# A minibinder against a polymer-forming cytoskeletal protein

The starting design was a 90-residue minibinder that lay alongside the N-terminal segment of a polymer-forming cytoskeletal protein from unclassified Gammaproteobacteria. All structures and binding changes described here were computed, not measured.

Target sequence (possibly a single domain): MKPTLATSLVSEGTSLSGDLKFEKELVVAGSVNGSITCSGDDKGVVKILDGGALIGEINSPMIEIFGKVEATITGTNNIVIGSSANVTGTVRYHKLEVSPGAIINGELVPINELKDKHPQSQEIDDGTKNTTKK

Starting binder: DPIDEIALFVLFQFGDYIVELEFSVPVSLNDEELVEELYRQIVRAYRRVARLLGLSSGSELERLRRKMGRLFREVVAFFKRKIREVKREQ

The binder's first strand and the loop before it paired with target P3 through T14 by backbone hydrogen bonds. Its second helix flanked this pairing, with E74 beside target L9, S11 and E12, F78 against target T7, and K82 forming a salt bridge with target E25.

Each variant was made from, and compared with, the incumbent, the best design so far. Residues belong to the binder unless labelled as the target's.

## The paired strand and its neighbours

With D4→E and A7→V, predicted affinity rose. In the leading loop, E4 traded contact with target K2 for target P3. V7 kept its backbone bonds and touched target T4 instead of A6. Valine suits strands, but the gain could not be assigned to either mutation. Both were carried forward.

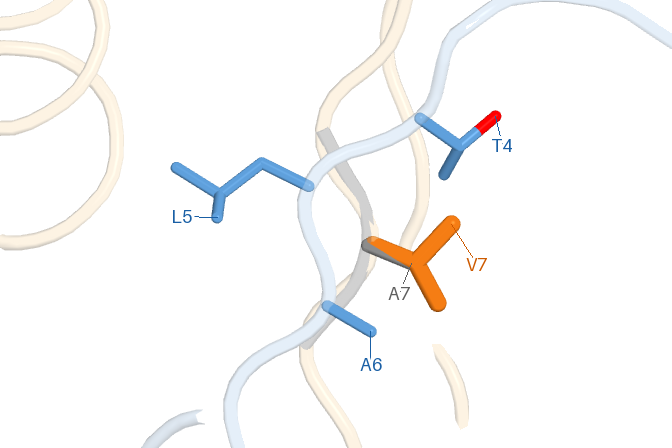
A7→V near target T4, L5 and A6, with the old side chain gray, the new one orange and target residues blue. Dashes in these pictures mark polar contacts in a single prediction; the text follows the consensus of the predictions, so the two can differ.

L8→Y with L71→I lowered predicted affinity sharply. Y8 still met target T7 and L9, while I71 lost a marginal contact with target S11. E74 also drew away from target L9 and S11, suggesting that the helix sat less snugly.

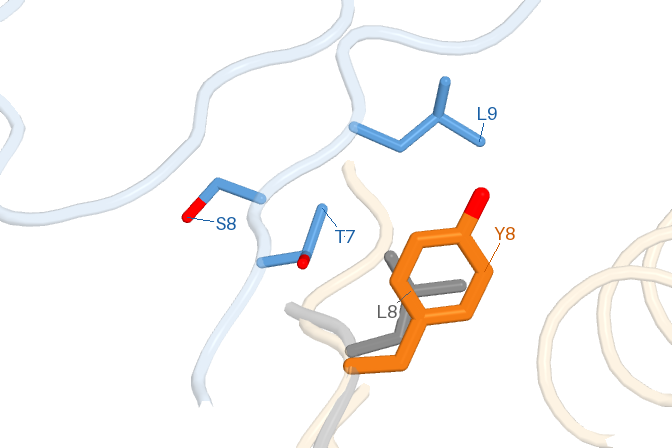
L8→Y beside target T7, S8 and L9.

Combining V7→T and L11→Y left predicted affinity about level, and the incumbent stayed. T7 lost contact with target T4. Y11 reached beyond target V10 to L16 and L20, a hydrophobic patch suited to an aromatic ring. A loss and a gain may have cancelled.

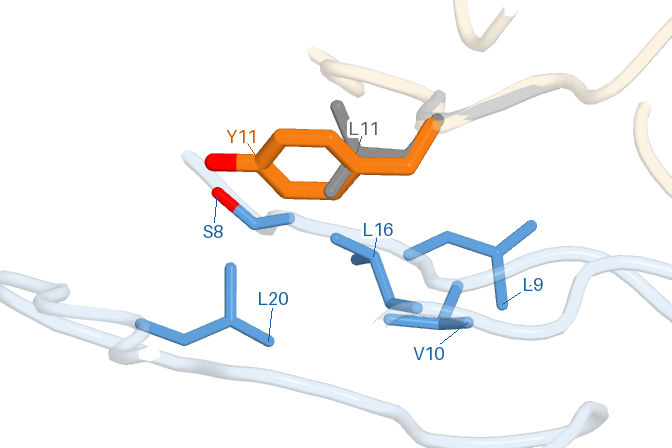
L11→Y with target V10, L16 and L20.

Predicted affinity fell steeply with I18→T and E74→K. On the second strand, T18 only grazed target L16. K74 gave up contact with target L9 and S11 and the hydrogen bond to the target E12 backbone. Placing an opposite charge near target E12 evidently did not offset the losses.

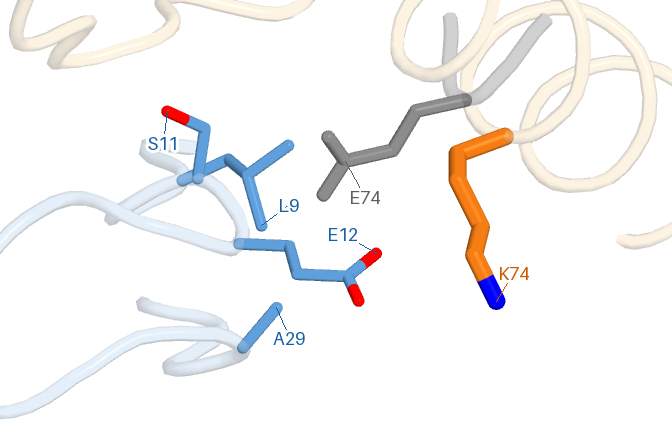
E74→K near target L9, S11 and E12.

The reversion V7→A made little difference to predicted affinity and was not kept. A7 touched target A6 instead of T4, while E5 picked up target T4 and a salt bridge to target K2. Valine therefore seemed dispensable here.

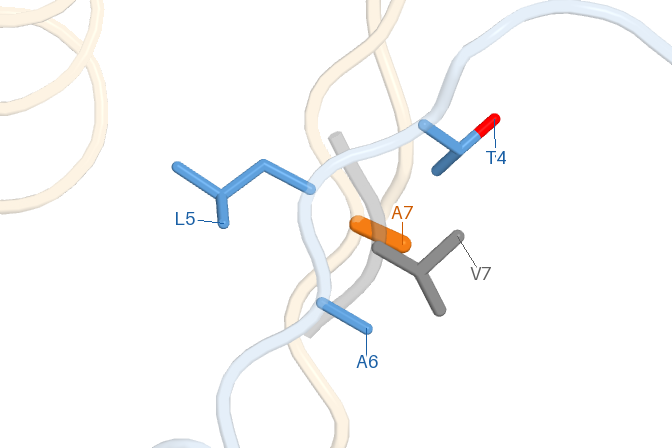
V7→A beside target T4, L5 and A6.

F9→V with F12→V also held predicted affinity steady, leaving the incumbent in place. Position 9 bound target T7 and L9 through its backbone, and position 12 only brushed target S11 and T14, so neither ring had much contact to lose.

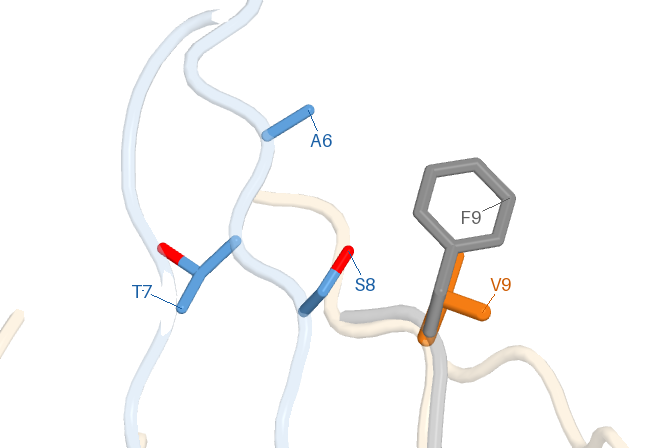
F9→V near target A6, T7 and S8.

Pairing F9→N with L11→Y raised predicted affinity, and this variant became the incumbent. N9 preserved the backbone bonds, and Y11 again reached target L16 and L20. The added hydrophobic contact was a plausible cause, although tyrosine was never tested alone and had brought no net gain alongside T7.

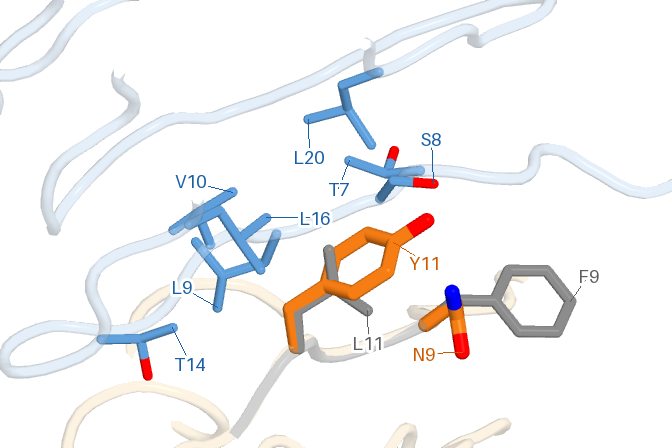
L11→Y and F9→N with target T7, L9, V10, L16 and L20.

## Side chains on and around the sheet

A large fall in predicted affinity followed E5→Q with L8→H. Q5 kept its backbone bonds and added contact with target T4. H8 still touched target L9 but replaced leucine's packing against target T7 with a hydrogen bond, possibly a poor exchange at a largely nonpolar spot.

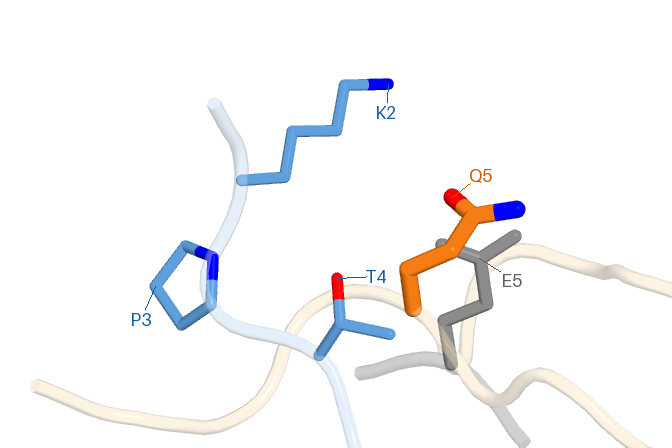
E5→Q beside target K2, P3 and T4.

N9→H with I18→F reduced predicted affinity greatly. H9 paired as before, and F18 spread from target L16 onto T14 and S15. These contacts did not explain the fall.

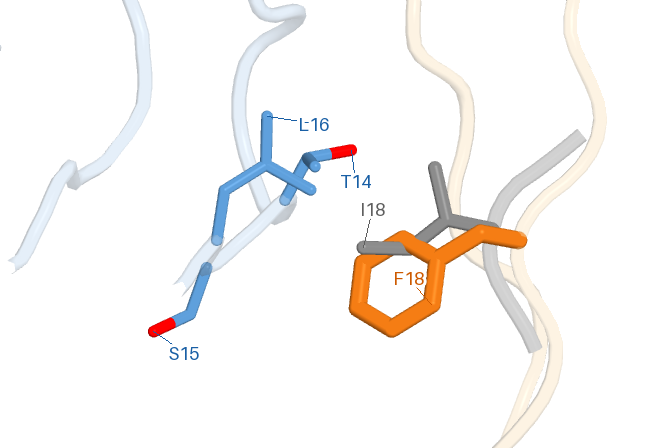
I18→F with target T14, S15 and L16.

Y39→E left predicted affinity essentially unchanged and was not adopted. This position in the first helix had no lasting target contact with either side chain.

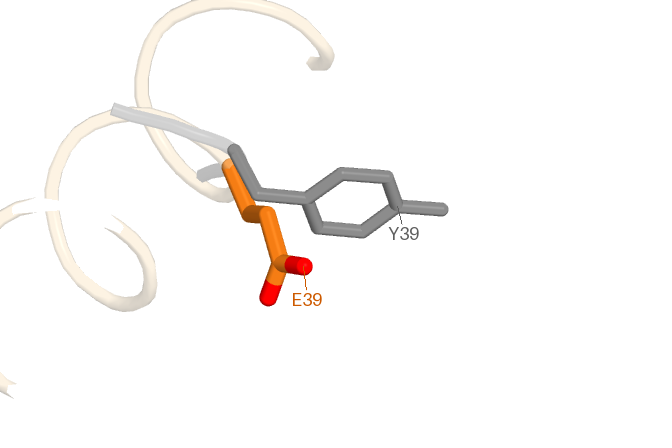
Y39→E, with no target residue close enough to be drawn.

For I18→V with E74→Q, predicted affinity fell. V18 retained target L16 and added T14. Q74 kept target L9 and the bond to the target E12 backbone but lost its packing against target S11 and E12. Removing the like charge thus brought no net benefit in this pair.

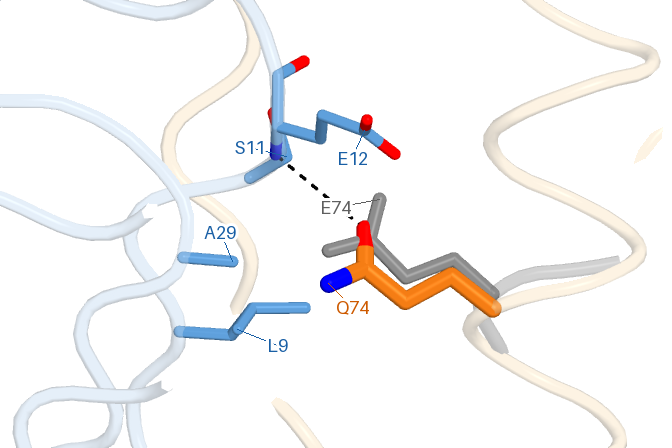
E74→Q near target L9, S11 and E12.

I3→L with V86→Y also lowered predicted affinity. L3 met target T4 and L5 as isoleucine had, while Y86, in the second helix, lost a faint contact with target L5. Such small changes left the cause unclear.

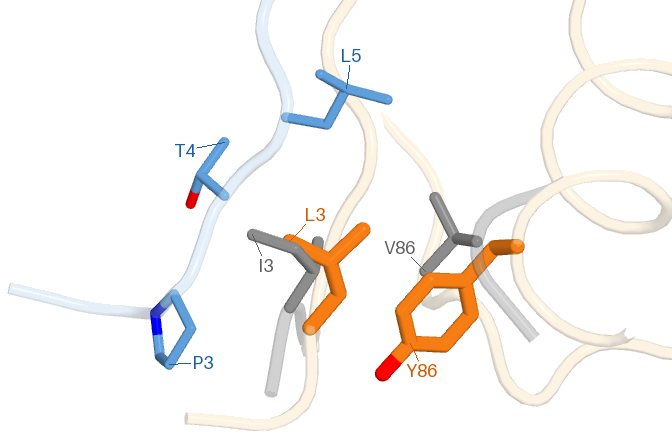
I3→L and V86→Y near target P3, T4 and L5.

L8→M alone sent predicted affinity sharply down. Methionine touched target L9 but no longer T7. Since the tyrosine variant had kept both contacts and still fared badly, the site probably favored leucine's compact, branched shape beyond simple contact or hydrophobicity.

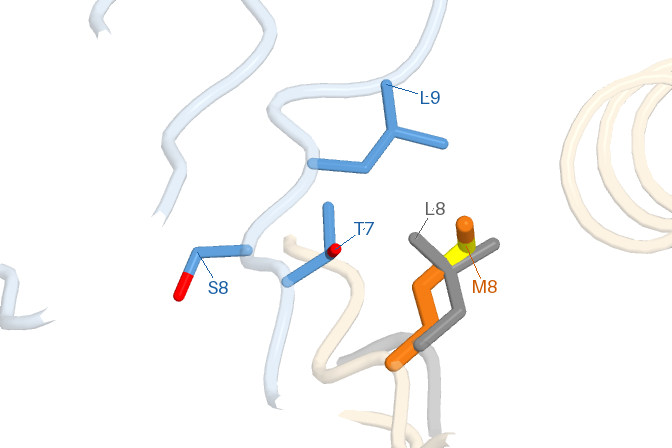
L8→M beside target T7, S8 and L9.

## The ends of the paired strand

Predicted affinity rose with Q13→G, giving a new incumbent. Glycine kept the backbone bond to target T14 but shed glutamine's packing there and its bond to the target S15 backbone. I18 lost target L16, while I3 gained target P3 and K67 formed a hydrogen bond to the backbone of target G13. Removing the side chain may have let the helix approach the target more closely.

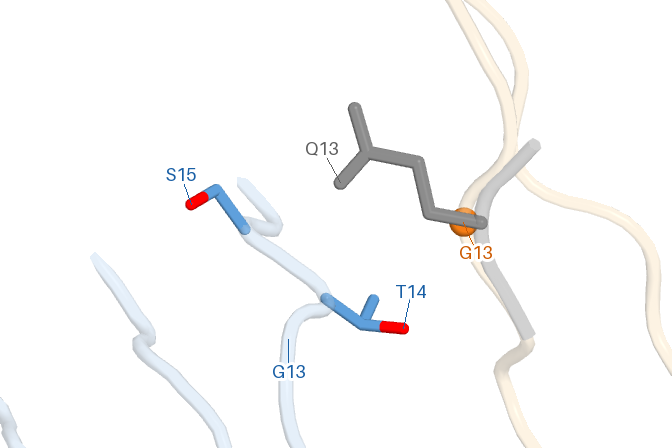
Q13→G near target G13, T14 and S15.

Together, I3→L and E5→H caused a steep fall in predicted affinity. L3 preserved isoleucine's contacts. H5 lost both the salt bridge that E5 made with target K2 in this incumbent and the backbone bond to target P3, apparently loosening this end of the pairing.

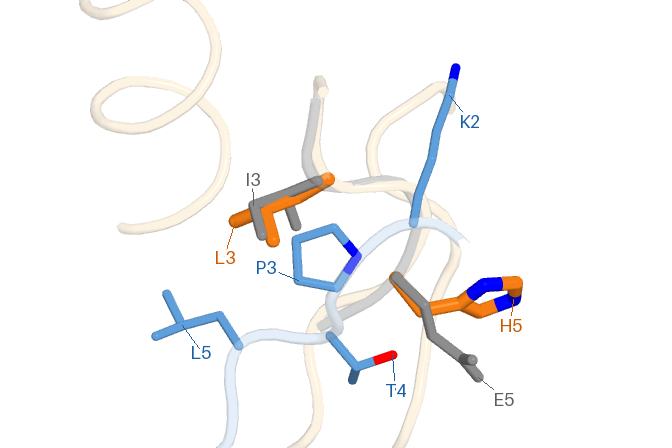
I3→L and E5→H with target K2, P3, T4 and L5.

With E5→H alone, predicted affinity fell, though less severely. Histidine kept the backbone bonds and touched target K2 without a salt bridge, pointing to a role for the negative charge. The larger fall in the preceding variant suggested that I3→L carried its own cost.

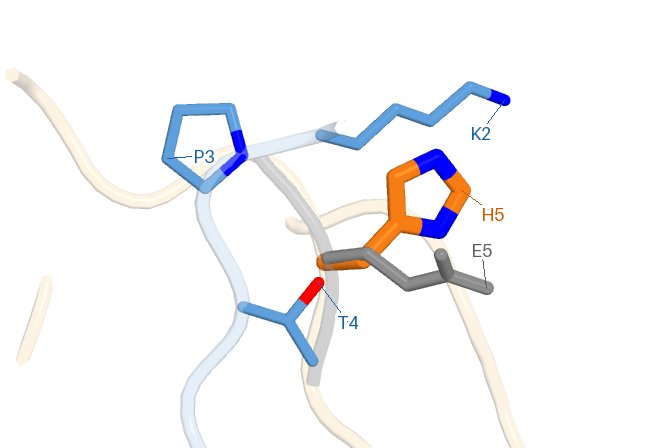
E5→H beside target K2, P3 and T4.

V7→I with E74→R brought predicted affinity far down. I7 reproduced valine's contacts. R74 kept target L9 and reached target A29, but lost target S11 and E12, including the hydrogen bond. That loss was the likelier cause, although position 74 was never changed alone.

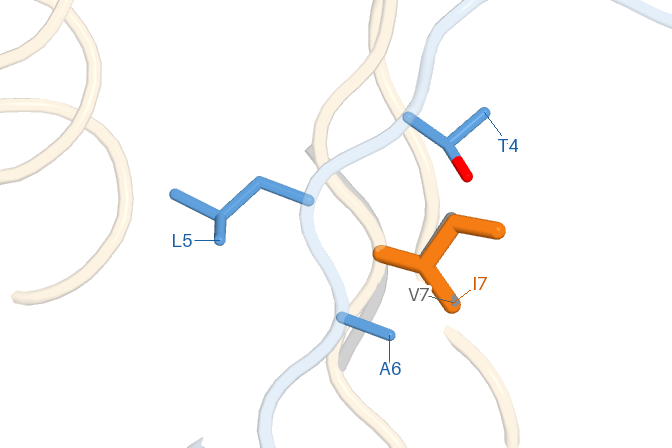
V7→I beside target T4, L5 and A6.

## The interface as a whole

The best design was the Q13→G variant, which also carried D4→E, A7→V, F9→N and L11→Y. Its predicted affinity was far above that of the starting design, and its interface was modelled with confidence.

Final binder: DPIEEIVLNVYFGFGDYIVELEFSVPVSLNDEELVEELYRQIVRAYRRVARLLGLSSGSELERLRRKMGRLFREVVAFFKRKIREVKREQ

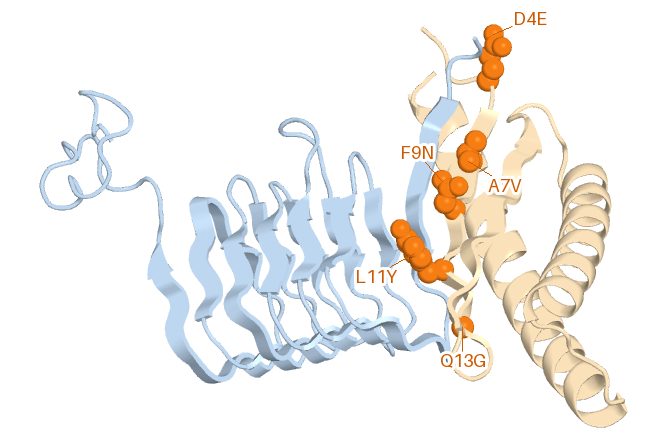
The final complex, with the target pale blue, the binder pale orange and side chains that differ from the start as orange spheres.

The predictions favor a binder that pairs with target P3 through T14 using the backbone of positions 4, 5, 7, 9, 11 and 13. Along this segment they favor isoleucine at 3, glutamate at 5 facing target K2, leucine at 8 against target T7 and L9, and glycine at 13. Tyrosine at 11, together with asparagine at 9, suits the patch formed by target V10, L16 and L20. Position 7 accepts alanine or valine.

On the helix, the favored design keeps K67 bonded to the backbone of target G13, F78 against target T7 and K82 paired with target E25. It also keeps glutamate at 74, despite the nearby target E12.

The predictions argue most directly against methionine at 8 and histidine at 5. On the evidence of paired mutations, they also discourage aromatic rings at 8, leucine at 3, and replacing I18 or E74, especially with a positive charge at 74.